# A helical minibinder on the strand surface of a YwpF-like protein

The site considered here, on a YwpF-like protein from Bacillaceae, poses a problem of mixed chemistry. Its β-strands place leucines and a valine among threonines and charged residues, so a binder has to cover nonpolar surface without leaving the neighbouring polar groups short of water or partners.

Target sequence: MKTFKLVDLKLRFDEEKEAPPEEIPLIDGLVVNREDGENSWLIEALIPDNFQSYFQTLLDADEKKKVFVTISKKTNAPAQILARVKTITPLEPNISILLDGRLLTSRPVHDPAELLQTLMEQGLAKEGLMVEFKKRMQERKETTKL

Starting minibinder, 65 residues: MTIEEMIEIVRKRSEDISNYFRIYKQTGDKHALKRGIIIAAYAFIGEERIEIDEVIAAAEKILAQ

Predicted complex (target, then binder):
Amino acid sequence: MKTFKLVDLKLRFDEEKEAPPEEIPLIDGLVVNREDGENSWLIEALIPDNFQSYFQTLLDADEKKKVFVTISKKTNAPAQILARVKTITPLEPNISILLDGRLLTSRPVHDPAELLQTLMEQGLAKEGLMVEFKKRMQERKETTKL
Amino acid sequence: MTIEEMIEIVRKRSEDISNYFRIYKQTGDKHALKRGIIIAAYAFIGEERIEIDEVIAAAEKILAQ
């Protein structure tokens, strides 16, 4: 089991619109990688309680939601997690949400142009796009050593 | 797994989760306790049915020592 600081949480509230993921105001949070061979992530986020009704709807429906999770440093590449809400804990003026999900795996991208297009489709723009593109190009170099 | 065993595993395996318990012991911050216990319970006990209020109450007694 490994734990990481949650530093950013984004999602699309309205999936019908082609908009970038929206940042949820995050007071604090923690990510747990269980290292159980299932690639499972447990995500705890302390957020303002005005989000309670939205996440309660997901909990009640047991609805899976794609979330964008950045760990350790805000400059790190966001991970895409397909998650469901496990608990919502009222901690006025905030709530603690617990998400349980799996990392959405992607194949290594050999073509820099395809990588750039993929990042744009994930909703990255300007500085965020450039940071992630540079990081993924460095990771691609390391991954090709397989 | 017992609550005592879970707390002991957290102390050995995760400084980050243990920090929630330390904040509770030092300041009485029950929000930190609740967050730490909920994370630990789902991380180590899994998707078994958890009576979370009972788990929190038991952990409160153990950590008060």
């Amino acid at each position: 089991m490994k734990t990481f600081k949650l530093v950013d949480l984004k999602l699309r509230f309205d999936e019908e619109k082609e908009a970038p993921p929206e940042e949820i105001p995050l007071i604090d949070g923690l990510v747990v990688n269980r290292e159980d061979g299932e690639n499972s992530w447990l995500i705890e986020a302390l957020i303002p309680d005005n989000f309670q009704s939205y996440f309660q709807t997901l909990l009640d429906a047991d609805e899976k939601k794609k979330v964008f999770v950045t760990i350790s440093k805000k400059t790190n590449a966001p991970a895409q997690i397909l998650a469901r809400v496990k608990t919502i804990t009222p901690l006025e003026p905030n709530i603690s949400i617990l998400l349980d999900g799996r990392l959405l795996t992607s194949r290594p991208v050999h073509d820099p142009a395809e990588l750039l297009q993929t990042l744009m489709e994930q909703g990255l723009a300007k500085e965020g796009l450039m940071v992630e593109f540079k990081k993924r190009m460095q990771e691609r170099k390391e991954t090709t050593k397989l | 797994m017992t609550i005592e065993e879970m707390i002991e595993i957290v102390r050995k395996r995760s400084e980050d989760i243990s920090n929630y318990f330390r904040i509770y012991k030092q300041t009485g911050d029950k929000h930190a306790l609740k967050r730490g216990i909920i994370i630990a319970a789902y991380a180590f006990i899994g998707e078994e049915r958890i009576e979370i209020d009972e788990v929190i109450a038991a952990a409160e007694k153990i950590l008060a020592q």

All structures and outcomes described here come from computation, and none from experiment. Each step alters the parent, meaning the best design so far, and is judged against it. Changes are carried forward only if the variant ranks higher.

## Helix 3 and the target's strands

The first step, I38E in binder helix 3, makes predicted binding far weaker. The isoleucine rests against target T89, whereas the glutamate variant cannot be placed on the target with confidence. A likely reason is the cost of partly burying a carboxylate where a nonpolar side chain sat.

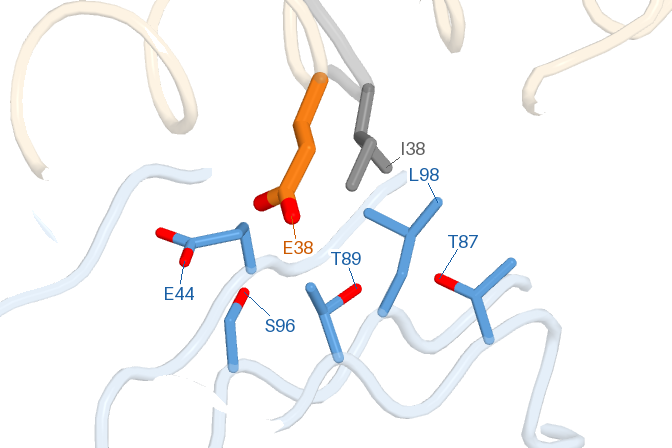
I38E is overlaid on the parent's pose near target E44, T89 and L98, with the old side chain gray, the new one orange and target residues blue. Each close-up shows one of several predicted models, with close polar atoms joined by dashes; the discussion ignores those that don't recur across predictions.

R35W, a turn earlier on the same helix, also ranks far lower. The parent's arginine forms salt bridges with target D28 and E44 and lies against L46 and L91. Tryptophan offers nonpolar surface but cannot pair with the acids, which may be why no reliable binding mode emerges.

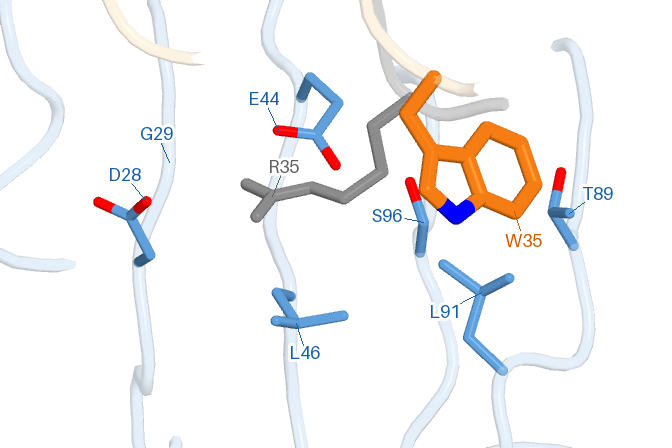
R35W is superimposed on the parent's pose beside target D28, E44, L46 and L91.

With R35L, the modelled interaction again gets much weaker. Leucine could in principle suit the target leucines that the arginine touches, yet the variant has no well-defined placement. Since a smaller hydrophobic residue fares as badly as a large one, lost charge pairing is a more plausible cause than bulk.

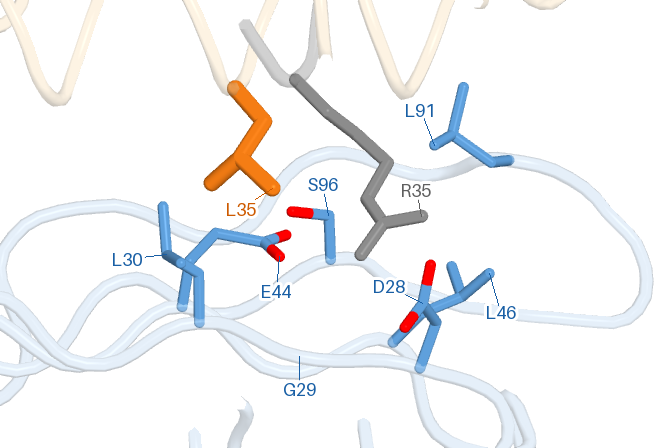
R35L is shown with target D28, E44, L46 and L91.

The next change, I39V, is predicted to be harmless but brings no gain, so the parent keeps isoleucine. I39 touches target L30 and E44, while valine, one carbon shorter, reaches only E44, against which binder R35 now also packs. The contact from this position to L30 appears dispensable.

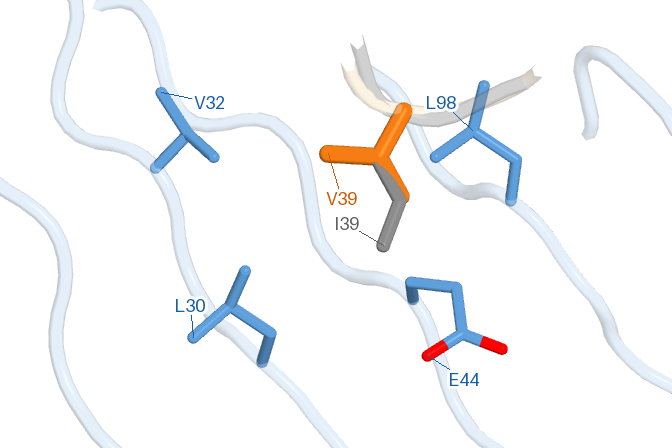
I39V is shown near target L30, V32, E44 and L98.

Y42M, at the end of helix 3, ranks far below the parent. Tyrosine makes a backbone hydrogen bond with target R34 and sits against L42, K86, T87 and L98. Methionine retains all of this except the T87 contact. So modest a difference hardly explains the penalty, and a flexible chain may simply cover this surface less well than a flat ring.

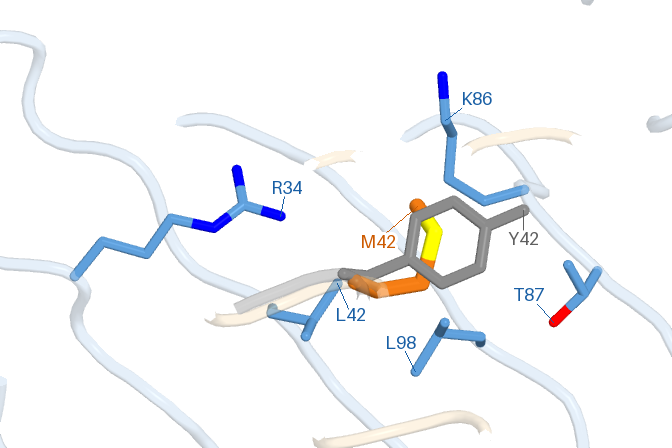
Y42M appears among target R34, L42, K86, T87 and L98.

## The ends of helix 3 and their neighbours

The paired change I17A/H31D is predicted to be very harmful. In the parent, I17 on helix 2 meets target T3, and H31 on helix 3 meets target L91. The variant yields no trustworthy complex. Alanine removes nonpolar surface and aspartate brings charge beside a leucine, so either or both could be responsible.

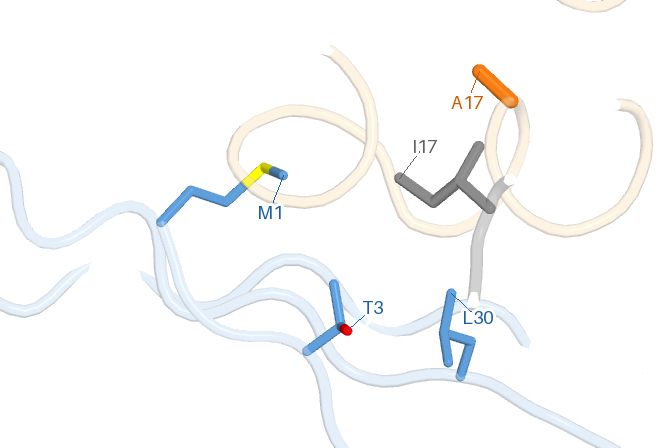
I17A is overlaid on the parent's pose near target M1, T3 and L30.

For Y42R/F44D, predicted binding is far weaker. The tyrosine's broad contact around target L42 and L98 and the packing of binder loop residue F44 on target M1 give way to an uncertain placement. Exchanging both rings for charged groups probably spoils nonpolar packing, although their shares cannot be separated.

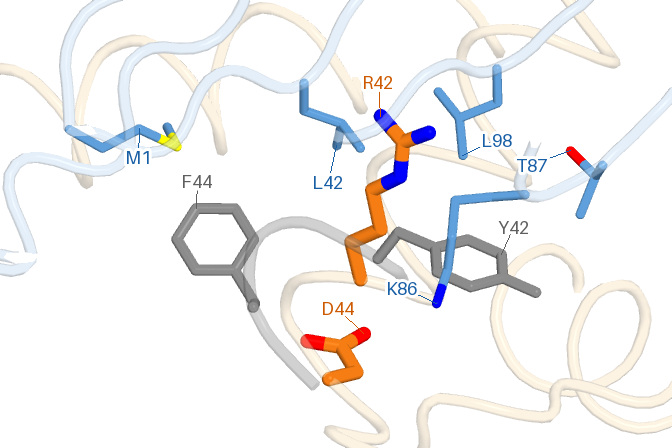
Y42R/F44D is laid onto the parent's pose with target M1, L42, K86, T87 and L98.

H31D/K34Y likewise ranks much lower. Both original side chains lean on target L91, and with both replaced the binder finds no convincing position. H31D has now appeared in two poor variants, which casts suspicion on an acid near target L91 and E92, but each time another change accompanies it.

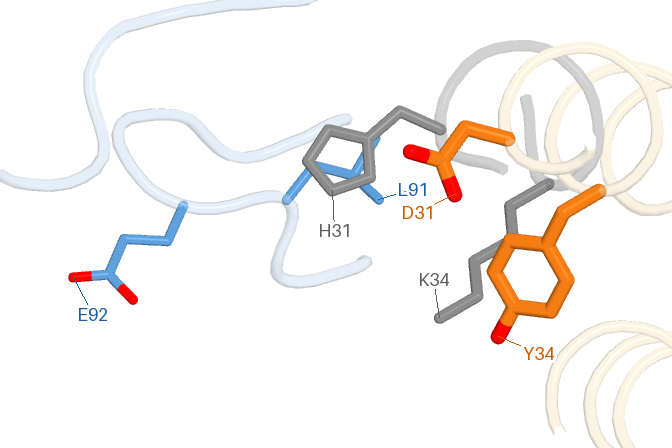
H31D/K34Y is superimposed on the parent's pose beside target L91 and E92.

Y42H leaves the modelled interaction about as strong as before, and tyrosine stays in the parent. Histidine keeps the backbone hydrogen bond with target R34 and the packing on L42 and L98 while giving up K86 and T87, and binder R35 adds packing against target D28. Losing T87 is therefore unlikely to explain the methionine result. What tyrosine and histidine share is a flat aromatic ring, which seems to be the useful feature.

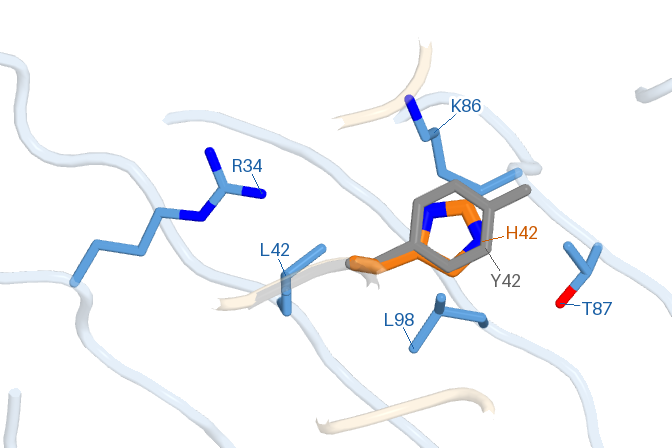
Y42H is shown among target R34, L42, K86, T87 and L98.

## The periphery of the interface

S14A/I45L, which alters two binder loops, ranks higher and becomes the parent. S14 only grazes target M1 and T3, and A14 has no persistent target contact, nor does either residue at position 45. Elsewhere, binder K34 gains contact with target T89 and binder A43 with target M1, while binder D16 loses its hydrogen bond to T3 and its packing on T3 and L30. The changes may adjust how the binder sits, but neither can be credited alone.

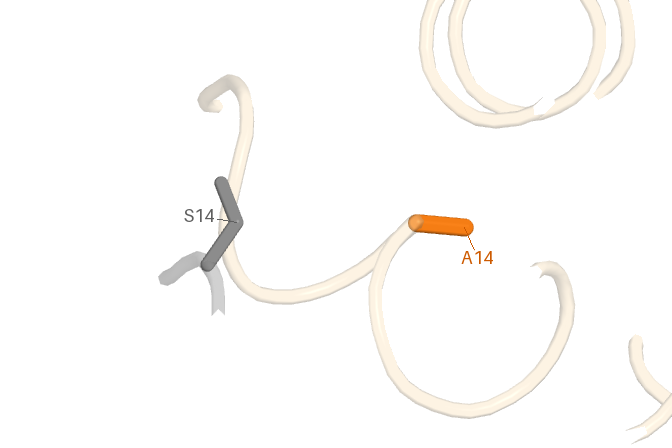
S14A is shown with the old binder laid onto the new pose and no target residue close enough to draw.

With R22E/I37K, in helices 2 and 3, predicted binding becomes far weaker. Neither position steadily touches the target before or after, and binder D16 even recovers its hydrogen bond and packing with target T3, so the contacts do not explain the loss. Reversing one charge and replacing a hydrophobic residue with lysine might disturb the binder's own fold.

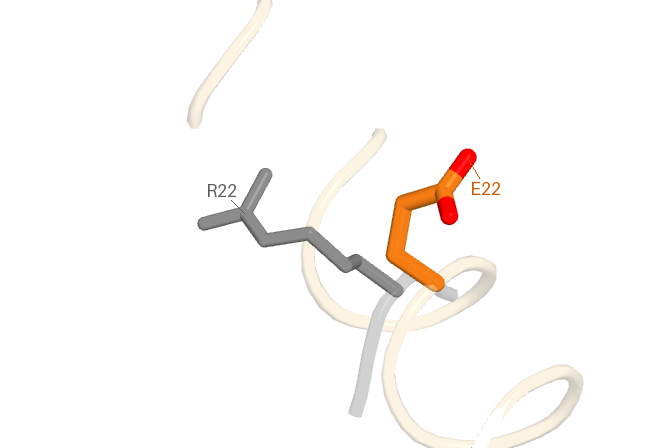
R22E is shown with no target residue within drawing distance.

A41K, in helix 3, is predicted to be helpful and is carried forward with S14A/I45L. Neither alanine nor lysine holds a lasting contact with the target. Binder D16 regains its hydrogen bond and packing with target T3, and binder K34 packs on target L91. Meanwhile binder Y20 loses a hydrogen bond to target E44, and A43 leaves target M1. The benefit seems indirect, and these exchanges do not establish its cause.

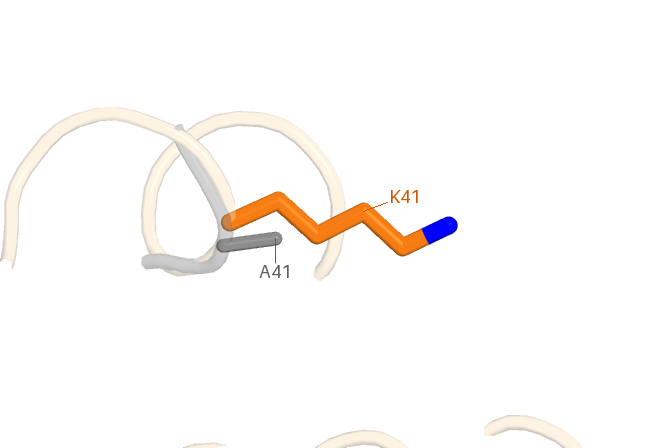
A41K is shown without target residues, none being close enough.

## The acidic patch on the target

Made on this new parent, R35L again ranks far lower. This time the complex can be interpreted: leucine keeps the contact with target L91 but loses the salt bridges to D28 and E44 and the packing on D28 and L46. Binder K34 also parts from target L91, and binder I38 from target L98. The hydrogen bond from binder Y20 to E44 returns without rescuing the variant. This supports the inference that arginine both pairs with the acids and helps seat helix 3.

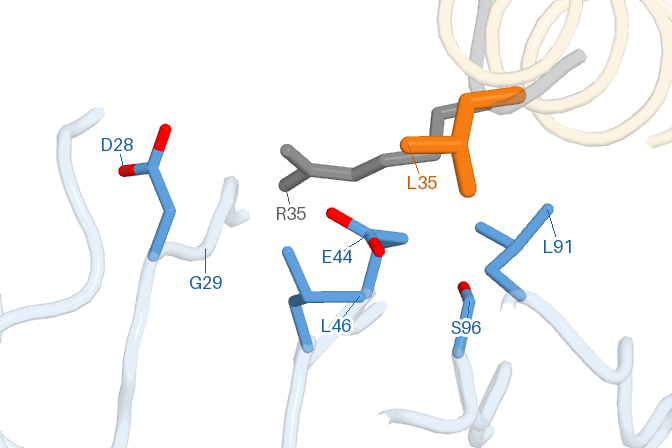
R35L is shown facing target D28, E44, L46 and L91.

## Outlying positions and the rim near target L91

I9V/R22E, in helices 1 and 2, leaves predicted binding essentially unchanged and is not retained. Neither the old nor the new residues engage the target steadily. That R22E is tolerated here points to I37K as the likelier cause of the earlier loss, although the parent differs and I37K is never tested alone.

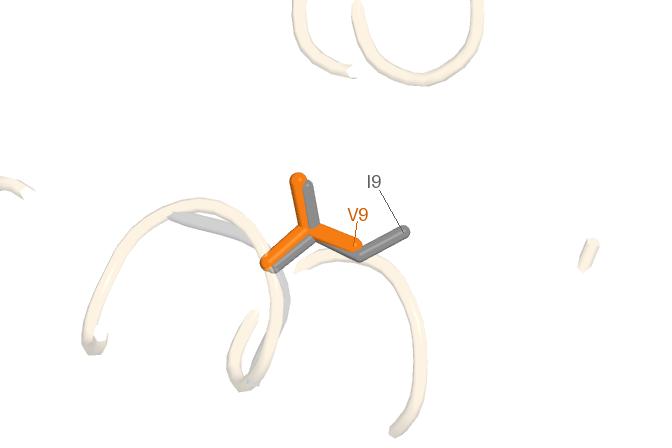
I9V is shown with no target residue near enough to include.

Q26N/H31N ranks level with the parent, which stays in place. Position 26 on helix 2 has no stable target contact in either form. N31 rests on target L91 as histidine does, and binder A43 regains its contact with target M1. Position 31 thus appears not to need a ring.

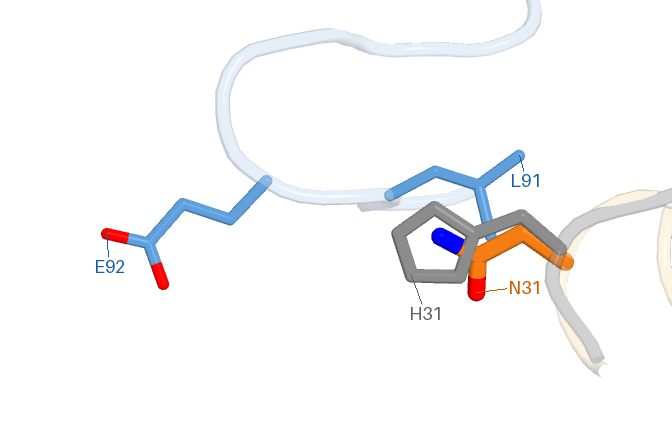
H31N is shown beside target L91 and E92.

Q26N alone is predicted to be neutral and is not kept either. Shortening this amide side chain neither makes nor breaks a steady contact. The result suggests that H31N is harmless in itself, with no penalty masked by its partner.

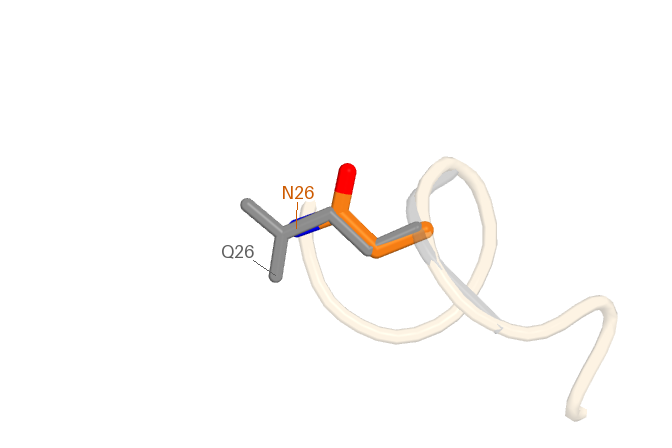
Q26N is shown with no target residue close enough to draw.

## The interface as a whole

The best design overall is S14A/A41K/I45L, whose predicted binding is far stronger than that of the start.

Final sequence: MTIEEMIEIVRKRAEDISNYFRIYKQTGDKHALKRGIIIAKYAFLGEERIEIDEVIAAAEKILAQ

Its interface is modelled with confidence. None of the changed residues has a steady target contact when introduced, although binder L45 rests against target R34 in the final complex.

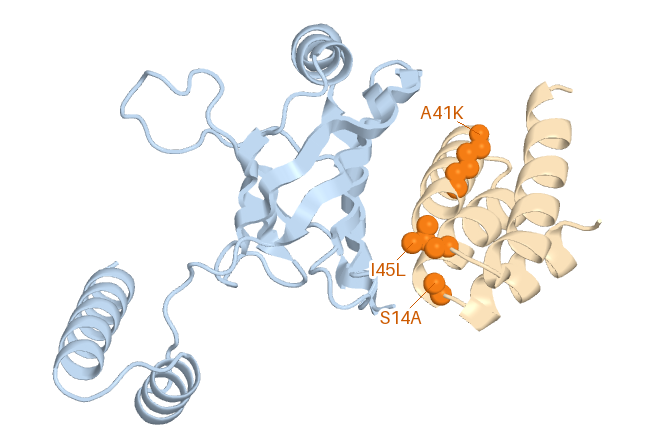
The final complex shows the target in pale blue and the binder in pale orange, with the S14A/A41K/I45L side chains as orange spheres.

The predictions favor a binder that presents helix 3 to the target's strands. They call for arginine at binder position 35, pairing with target D28 and E44; a nonpolar residue such as isoleucine at 38, against T89 and L98; and an aromatic ring, tyrosine or histidine, at 42, over L42 and L98. Position 39 accepts isoleucine or valine, and position 31 histidine or asparagine. Around this core, binder D16 and I17 meet target T3, Y20 meets L30, K34 spans T89 and L91, and F44 covers M1. At the periphery, the predictions favor binder A14 together with L45, and lysine at 41.

They disfavor hydrophobic replacements at 35, glutamate at 38 and methionine at 42. Less certainly, because the evidence comes from paired changes, they also argue against alanine at 17, tyrosine at 34, and new charges at 31, 37, 42 and 44.